# Substitutions in a nanobody against a bacterial helix-turn-helix transcriptional regulator

The target is a bacterial helix-turn-helix transcriptional regulator: MPATKSAYAQLEDVVGCKWSVSVLCAVAAGINRPGALERHIKGISTKVLSERLRKLTAFGLLAKHVFTELPPRTEYALTPNGLKLVSIIEQIKLLEGEIRSSETEMAALAARPQRQSTP

The starting nanobody, numbered sequentially along its chain, is: QVQLVESGGSLVQPGGSLRLSCAASGRTFSDFVMGWFRQAPGKEREFVAAISLLGLITNYADSAKGRFTLSRDNTKNTVYLQMNSLKPDDTAVYYCAASRNPSLKLTPESADYWGQGTQVTVSS

Predicted starting complex, target first:
């Protein structure tokens, strides 16, 4: 990521990228290996996943752990900043749910037959 | 299709503790807000607690705040309700619920799936 962007601008880029959000949320859910992430995140390509993992790690939202096995095993974890951002993302999703509920209530109220005031 | 099975309900003395579990079958557990309701004899089913998809945010009924802790483990498809400082008024059948609506203001109408319930009795 460009070193001249503010942290806020970089956070905007992450939150506005569905693949970055999907990766962060999947890691928060305990899905921490690249192969498992690829299977879990519908429609993501291997190339896109690798790019997002690298960028999120470089920004300090993920930590990469490489274990010396044959073949080598790689796992990702949320950093403290990554955990905070996922919590914020969860609050945005909860707000989306509240907005939908309000729209449904308003639509139902608008569709109600108007009760005639006292005849 | 999701199936929810509660366990851990028992008889406990006032002031005691109990941990309820709710095991979910199905592949999309992390897509659900999970929650607990309870129903005492002769009363309507009431909200106890709800937890966000990833377990980072919780909502508790006033009667549960400070005494109950809701958590989830998405790798085990399980939700846990740790109940401390139990009171006779906590006696009820406890139901696990799941909703695809990402709102912690879970209602009986918004819940998509229900468990069969587990009995908690708090009595000396």

All structures and effects on binding described here are computed, and are best read as plausible predictions rather than measurements.

## S52L

The first variant places leucine at S52 in the binder's CDR2 loop, where serine hydrogen-bonds to target E90. What follows for predicted binding is impairment, and the starting design is retained.

The variant cannot be placed reliably on the target. Leucine lacks a hydroxyl and is much larger than serine, so it probably forfeits the hydrogen bond while crowding the glutamate.

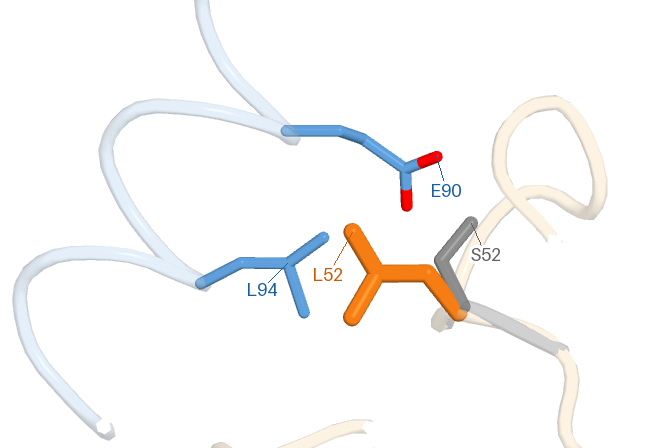
S52L near target E90 and L94, with the variant laid onto the earlier pose; the old side chain is gray, the new one orange and target residues blue. The close-ups each come from a single predicted structure, whose polar contacts are dashed; only those that persist from model to model count as bonds in the text.

## L54F + L104P

Binder L54, in CDR2, rests against target C25, A29 and E90 and bonds to E90 through its backbone, while L104, in CDR3, contacts target L94. With L54F + L104P, the nanobody is predicted to bind about as well as before, and the starting design stays.

The pose changes, however. F54 keeps the backbone bond but lies against target S87, E90 and Q91, and P104 meets target A77. Similar outcomes can thus conceal different interfaces.

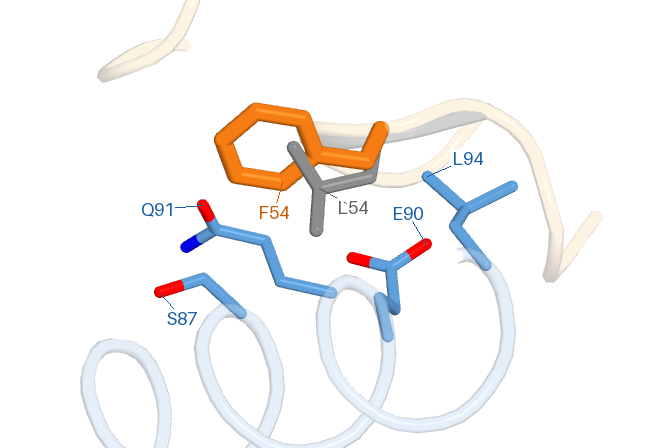
L54F with target S87, E90, Q91 and L94, the old binder laid onto the new pose.

## S52R + L54Q

This variant replaces both the binder serine bonded to target E90 and the leucine against target C25 and A29. Predicted affinity stands below that of the starting design, and neither substitution is kept.

No dependable pose emerges. Although arginine complements glutamate in charge, it may be too long here, and glutamine brings a polar amide to a largely nonpolar patch. Either could be responsible.

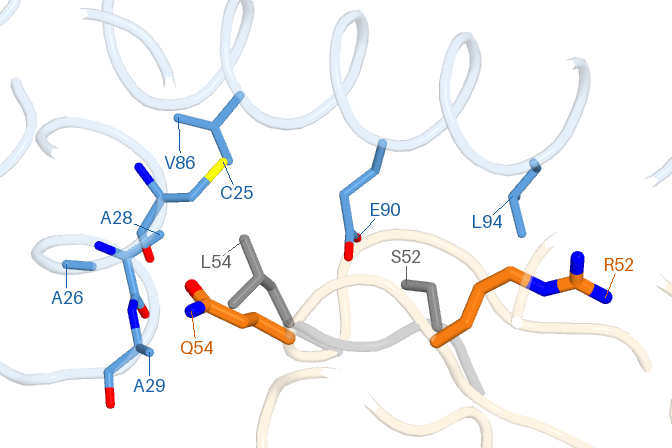
S52R + L54Q laid onto the earlier pose, near target C25, A29, E90 and L94.

## S52A + G55Y

S52A removes the hydroxyl that bonds to target E90, and G55Y adds a ring to a CDR2 position that only grazes that residue. When the pair is modeled, the complex is destabilized, so the starting design remains.

The new contacts are uncertain. The lost hydrogen bond is one plausible cause; another is that glycine permits a tight loop conformation that tyrosine disfavors.

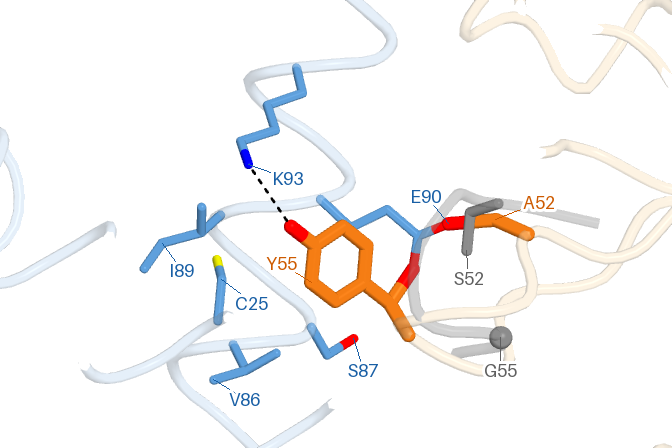
S52A + G55Y near target V86, I89, E90 and K93.

## S30D + L53S

Binder S30, in CDR1, lightly touches target H40, and L53, in CDR2, bonds to target E90 through its backbone. Changing them to aspartate and serine enhances predicted binding, giving the best design so far.

S53 keeps the backbone bond and adds a side-chain hydrogen bond to E90, while D30 brushes target A29 and H40. The added bond may help, as may an acid near histidine, but the variant does not separate these effects.

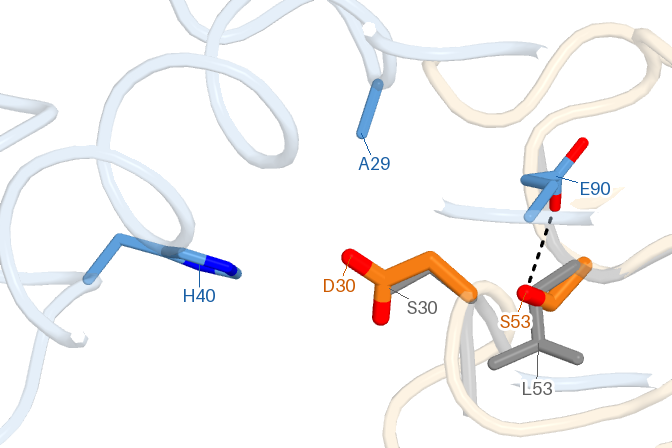
S30D + L53S with target A29, H40 and E90.

## S52R

Arginine alone now replaces binder S52, the hydrogen-bond partner of target E90. The substitution is predicted to make the nanobody bind far worse than the best design so far, and it is discarded.

No reliable placement is found. Together with S52L, this suggests that the position needs a small side chain, and that opposite charge cannot make up for poor fit.

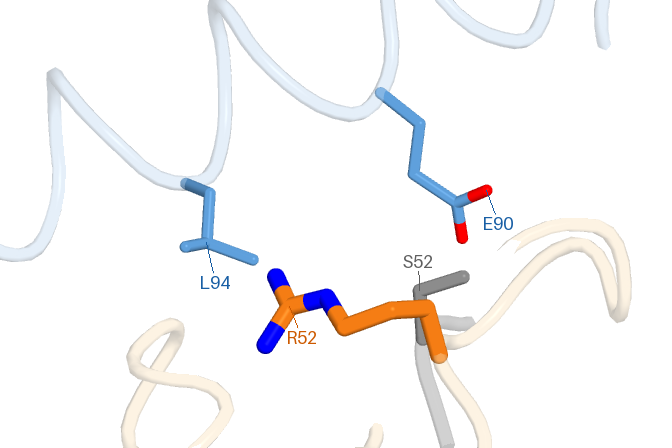
S52R beside target E90 and L94.

## L54M + N101L

Methionine replaces binder L54, which contacts target C25, A29 and E90, and leucine replaces N101 in CDR3, which skims target G97, R100 and S101. Computed affinity falls below that of the best design so far, and the pair is dropped.

M54 retains the backbone bond and the contacts with C25 and E90 but loses A29; L101 merely grazes G97 and S101. A looser fit by flexible methionine, or the loss of a polar group at 101, could explain the decline.

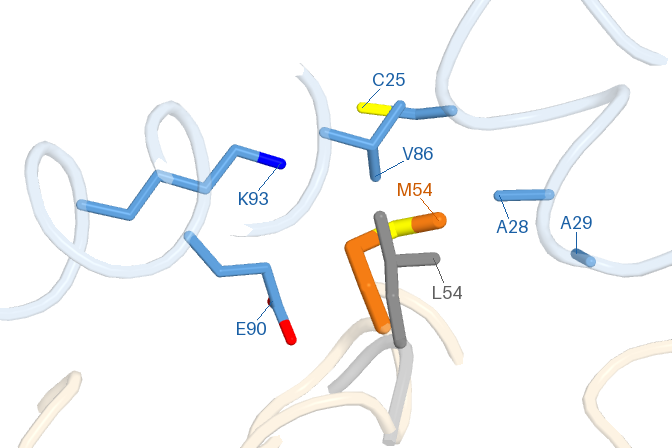
L54M among target C25, A28, A29, V86 and E90.

## L56G + N101Y

Binder L56, in CDR2, lies against target L83, V86 and S87 and bonds to E90 through its backbone; N101 sits loosely by target G97, R100 and S101. Modeling L56G + N101Y strongly destabilizes the complex, and neither change is retained.

The pose is unresolved. Glycine removes the hydrophobic side chain and may loosen the loop, although the bulk of tyrosine could also contribute.

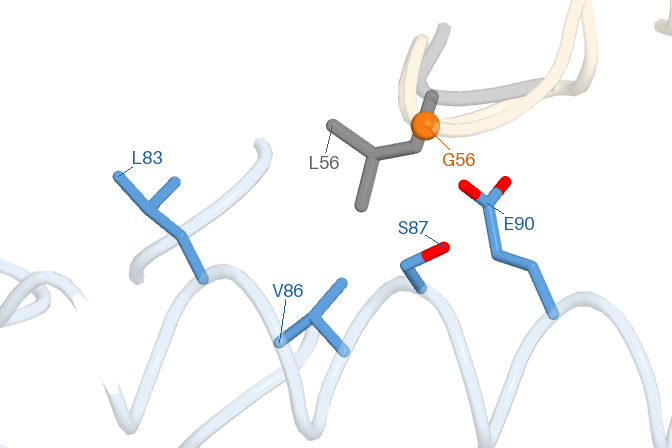
L56G with target L83, V86, S87 and E90.

## S53T + L54N

Binder S53 bonds to target E90 through both backbone and side chain, and neighboring L54 covers target C25 and A29. Changing them to threonine and asparagine severely impairs predicted binding, leaving the best design so far unchanged.

Without a trustworthy pose, the cause can only be inferred. Asparagine is poorly suited to a nonpolar patch, and branched threonine might distort the backbone around E90.

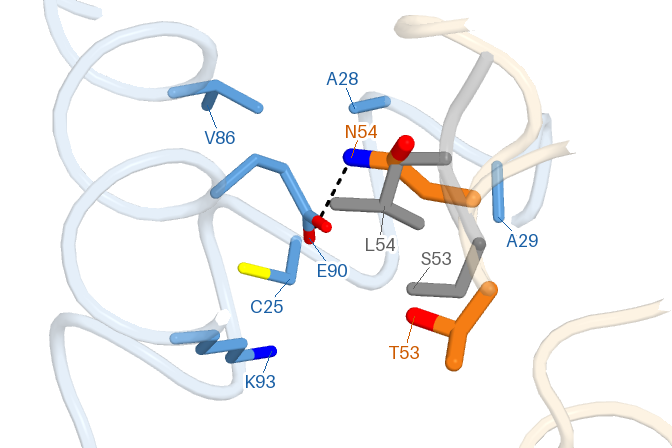
S53T + L54N near target C25, A29, V86 and E90.

## L54V + P102T

Valine shortens binder L54, which meets target C25, A29 and E90, and threonine replaces P102 in CDR3, which rests on target K93 and G97. The nanobody is predicted to bind better, and both substitutions are carried forward.

V54 keeps the contacts with C25 and E90 and the backbone bond. T102 still lies against K93 and now hydrogen-bonds to the backbone of K93 and G97. Proline cannot donate such bonds, making them an attractive explanation, though valine's share is not isolated.

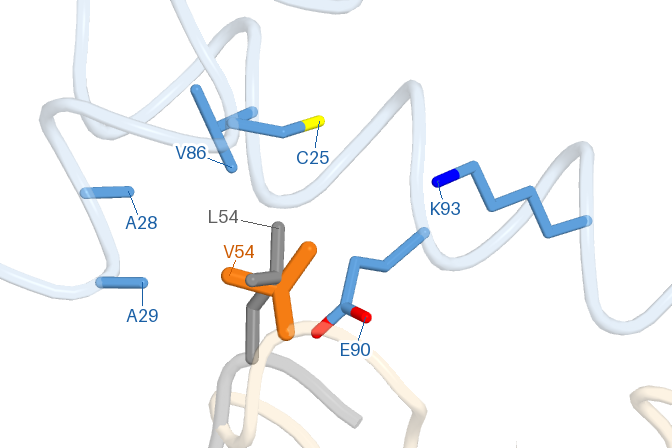
L54V among target C25, A28, A29, V86 and E90.

## R27K + D30F

Both substitutions lie in CDR1. Binder R27 has no consistent target contact, whereas D30, in the best design so far, hydrogen-bonds to target H40. Predicted affinity after R27K + D30F rises above that of this design, and the variant takes its place.

K27 also makes no lasting contact, but F30 spreads across target C25, A26, A29 and H40. Burying this surface under a ring plausibly outweighs the lost hydrogen bond, although an indirect effect of K27 cannot be excluded.

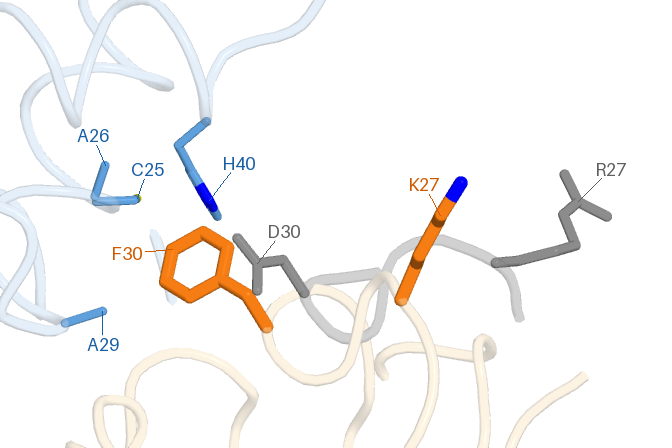
R27K + D30F with target C25, A26, A29 and H40.

## V54K + T102Q

Binder V54 now nestles among target C25, A28, V86 and E90, and T102 bonds to the target backbone at K93 and G97. When V54K + T102Q is modeled, the complex is greatly destabilized, and the pair is set aside.

No credible pose results. Lysine would put a long, charged chain in a mostly nonpolar recess, and glutamine may overreach the backbone groups that threonine engages.

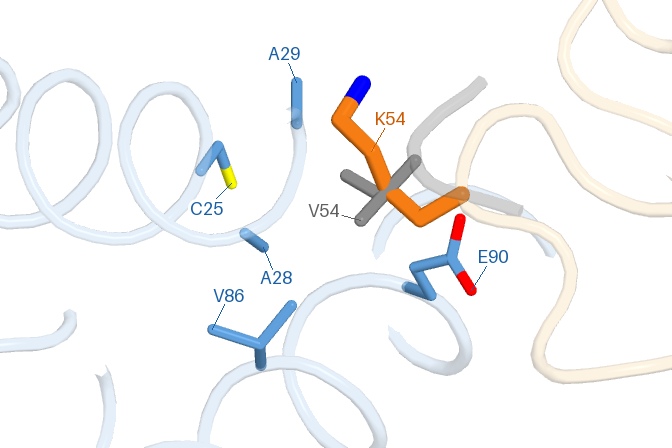
V54K among target C25, A28, A29, V86 and E90.

## G55K

Lysine replaces binder G55, which makes only glancing contact with target E90. The consequence is a large impairment of predicted binding, so glycine stays.

The variant has no well-defined placement, despite bringing positive charge near the glutamate. Glycine probably matters for its small size or backbone freedom, showing that a residue with little contact can still be hard to replace.

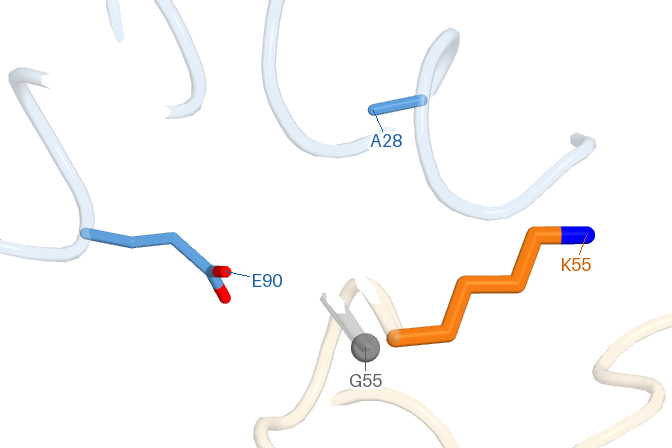
G55K with target A28 and E90.

## S53D + G55Y

In the best design so far, binder S53 bonds to target E90 only through its backbone, and G55 grazes the same residue. S53D + G55Y is expected to make the nanobody bind far worse and is not adopted.

The contacts cannot be assigned with confidence. Aspartate may repel E90, and the loss of glycine may be harmful in itself, as G55K suggests.

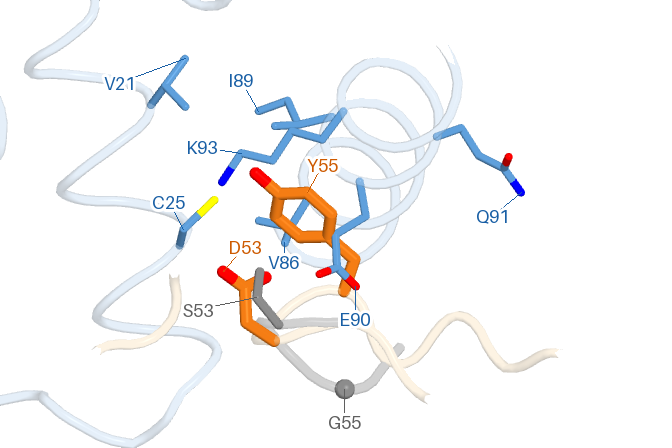
S53D + G55Y laid onto the earlier pose, near target C25, V86, E90 and K93.

## F30S + V54L

This variant restores the starting residues at binder F30, which covers target C25, A26, A29 and H40, and V54, which contacts target C25, A28, V86 and E90. Predicted affinity stands below that of the best design so far, so F30 and V54 remain.

S30 makes no steady contact, and L54 exchanges A28 and V86 for A29. Binder S53 regains its side-chain bond to E90, but framework residues N74 and T75 lose their respective contacts with target A29 and G30. The lost packing apparently outweighs the recovered bond.

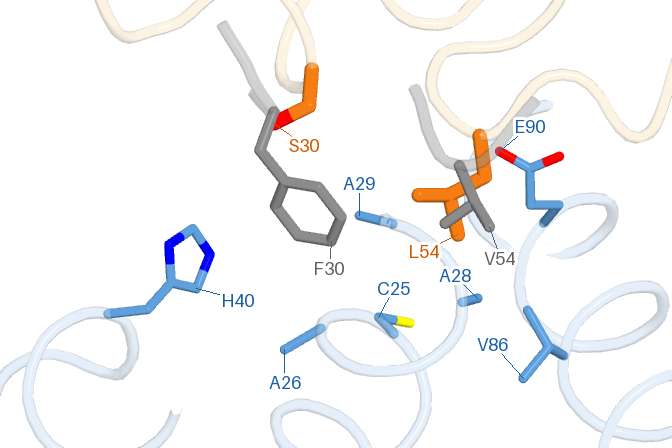
F30S + V54L near target C25, A29, H40, V86 and E90.

## V54H + N101V

Histidine replaces binder V54 in the recess by target C25, A28 and V86, and valine replaces binder N101, now hydrogen-bonded to target S101. The modeled complex is markedly destabilized, and neither substitution is kept.

No reliable arrangement is obtained. Histidine may be too bulky and polar for the recess, while the valine side chain cannot reproduce asparagine's hydrogen bond.

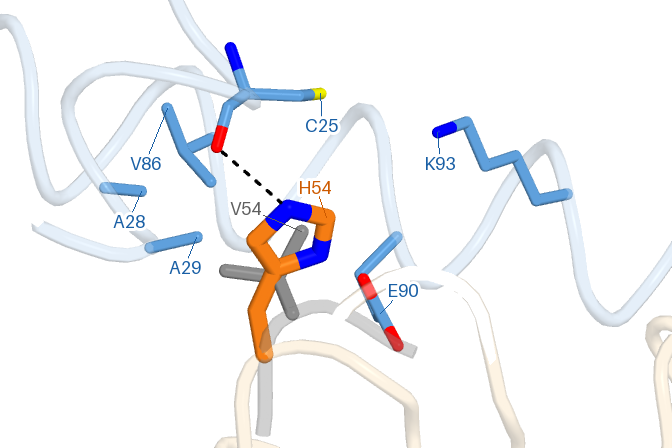
V54H among target C25, A28, A29, V86 and E90.

## S53L

Binder S53, bonded through its backbone to target E90, returns to leucine. Predicted binding is enhanced, and the variant becomes the best design so far.

L53 makes the same backbone bond, so the contacts do not explain the gain. The result cautions against crediting serine for the earlier improvement with S30D + L53S: either D30 is responsible there, or the preference at 53 depends on the surrounding sequence.

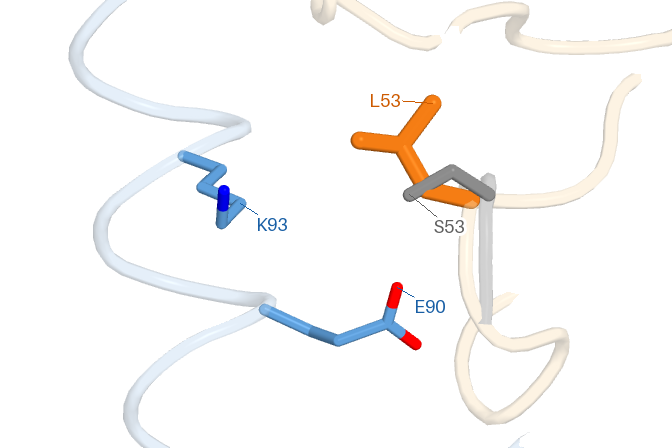
S53L with target E90 and K93.

## T102V + L104Q

In CDR3, binder T102 bonds to the backbone of target K93 and G97, and L104 leans on target L94. T102V + L104Q is predicted to make the nanobody bind far worse, and the pair is rejected.

The pose becomes uncertain. Valine resembles threonine in shape but lacks its hydroxyl, while glutamine puts a polar group at a hydrophobic contact. Either mismatch could account for the loss.

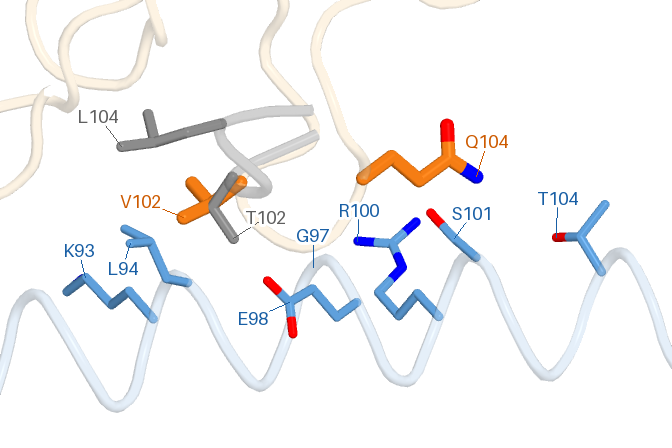
T102V + L104Q laid onto the earlier pose, near target K93, L94, G97 and E98.

## R27K + S30F + L54V + P102T

The best design overall carries these four net substitutions: QVQLVESGGSLVQPGGSLRLSCAASGKTFFDFVMGWFRQAPGKEREFVAAISLVGLITNYADSAKGRFTLSRDNTKNTVYLQMNSLKPDDTAVYYCAASRNTSLKLTPESADYWGQGTQVTVSS

It is predicted to bind far better than the starting design, and its interface is modeled with moderate confidence.

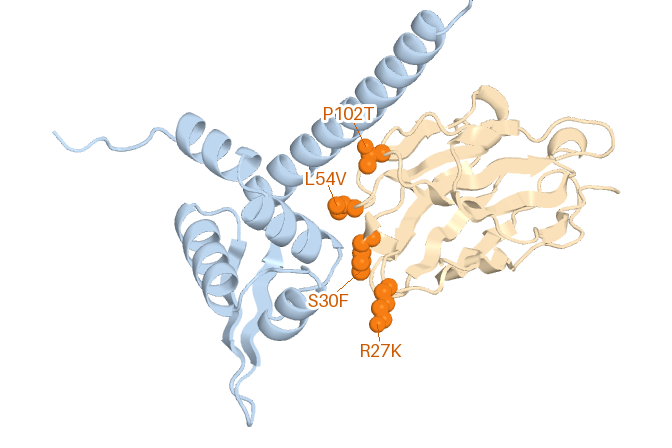
The final complex, with the target pale blue, the binder pale orange and side chains that differ from the start as orange spheres.

The predictions favor a binder whose CDR2 surrounds target E90, with a small hydroxyl side chain at 52 and backbone hydrogen bonds from residues 53 to 56. Leucine is preferred to serine at 53 in the final context, and glycine is favored at 55. Nonpolar side chains flank this center: a compact V54 against target C25, A28 and V86, L56 against L83, V86 and S87, and the unvaried I57 against Q91 and L94.

Beyond CDR2, the favored design has an aromatic residue at 30 over target A29 and H40, an amide at 101 bonded to target S101, threonine at 102 engaging the target backbone, and leucine at 104 against target L94. These preferences, like those at 54 and 56, rest on paired substitutions and are less certain individually.

The predictions disfavor bulk at 52 or 55, even when its charge complements E90. They also go against variants that put polar or charged residues at 54, strip the side chain from 56, or remove the hydrogen-bonding groups at 101 and 102.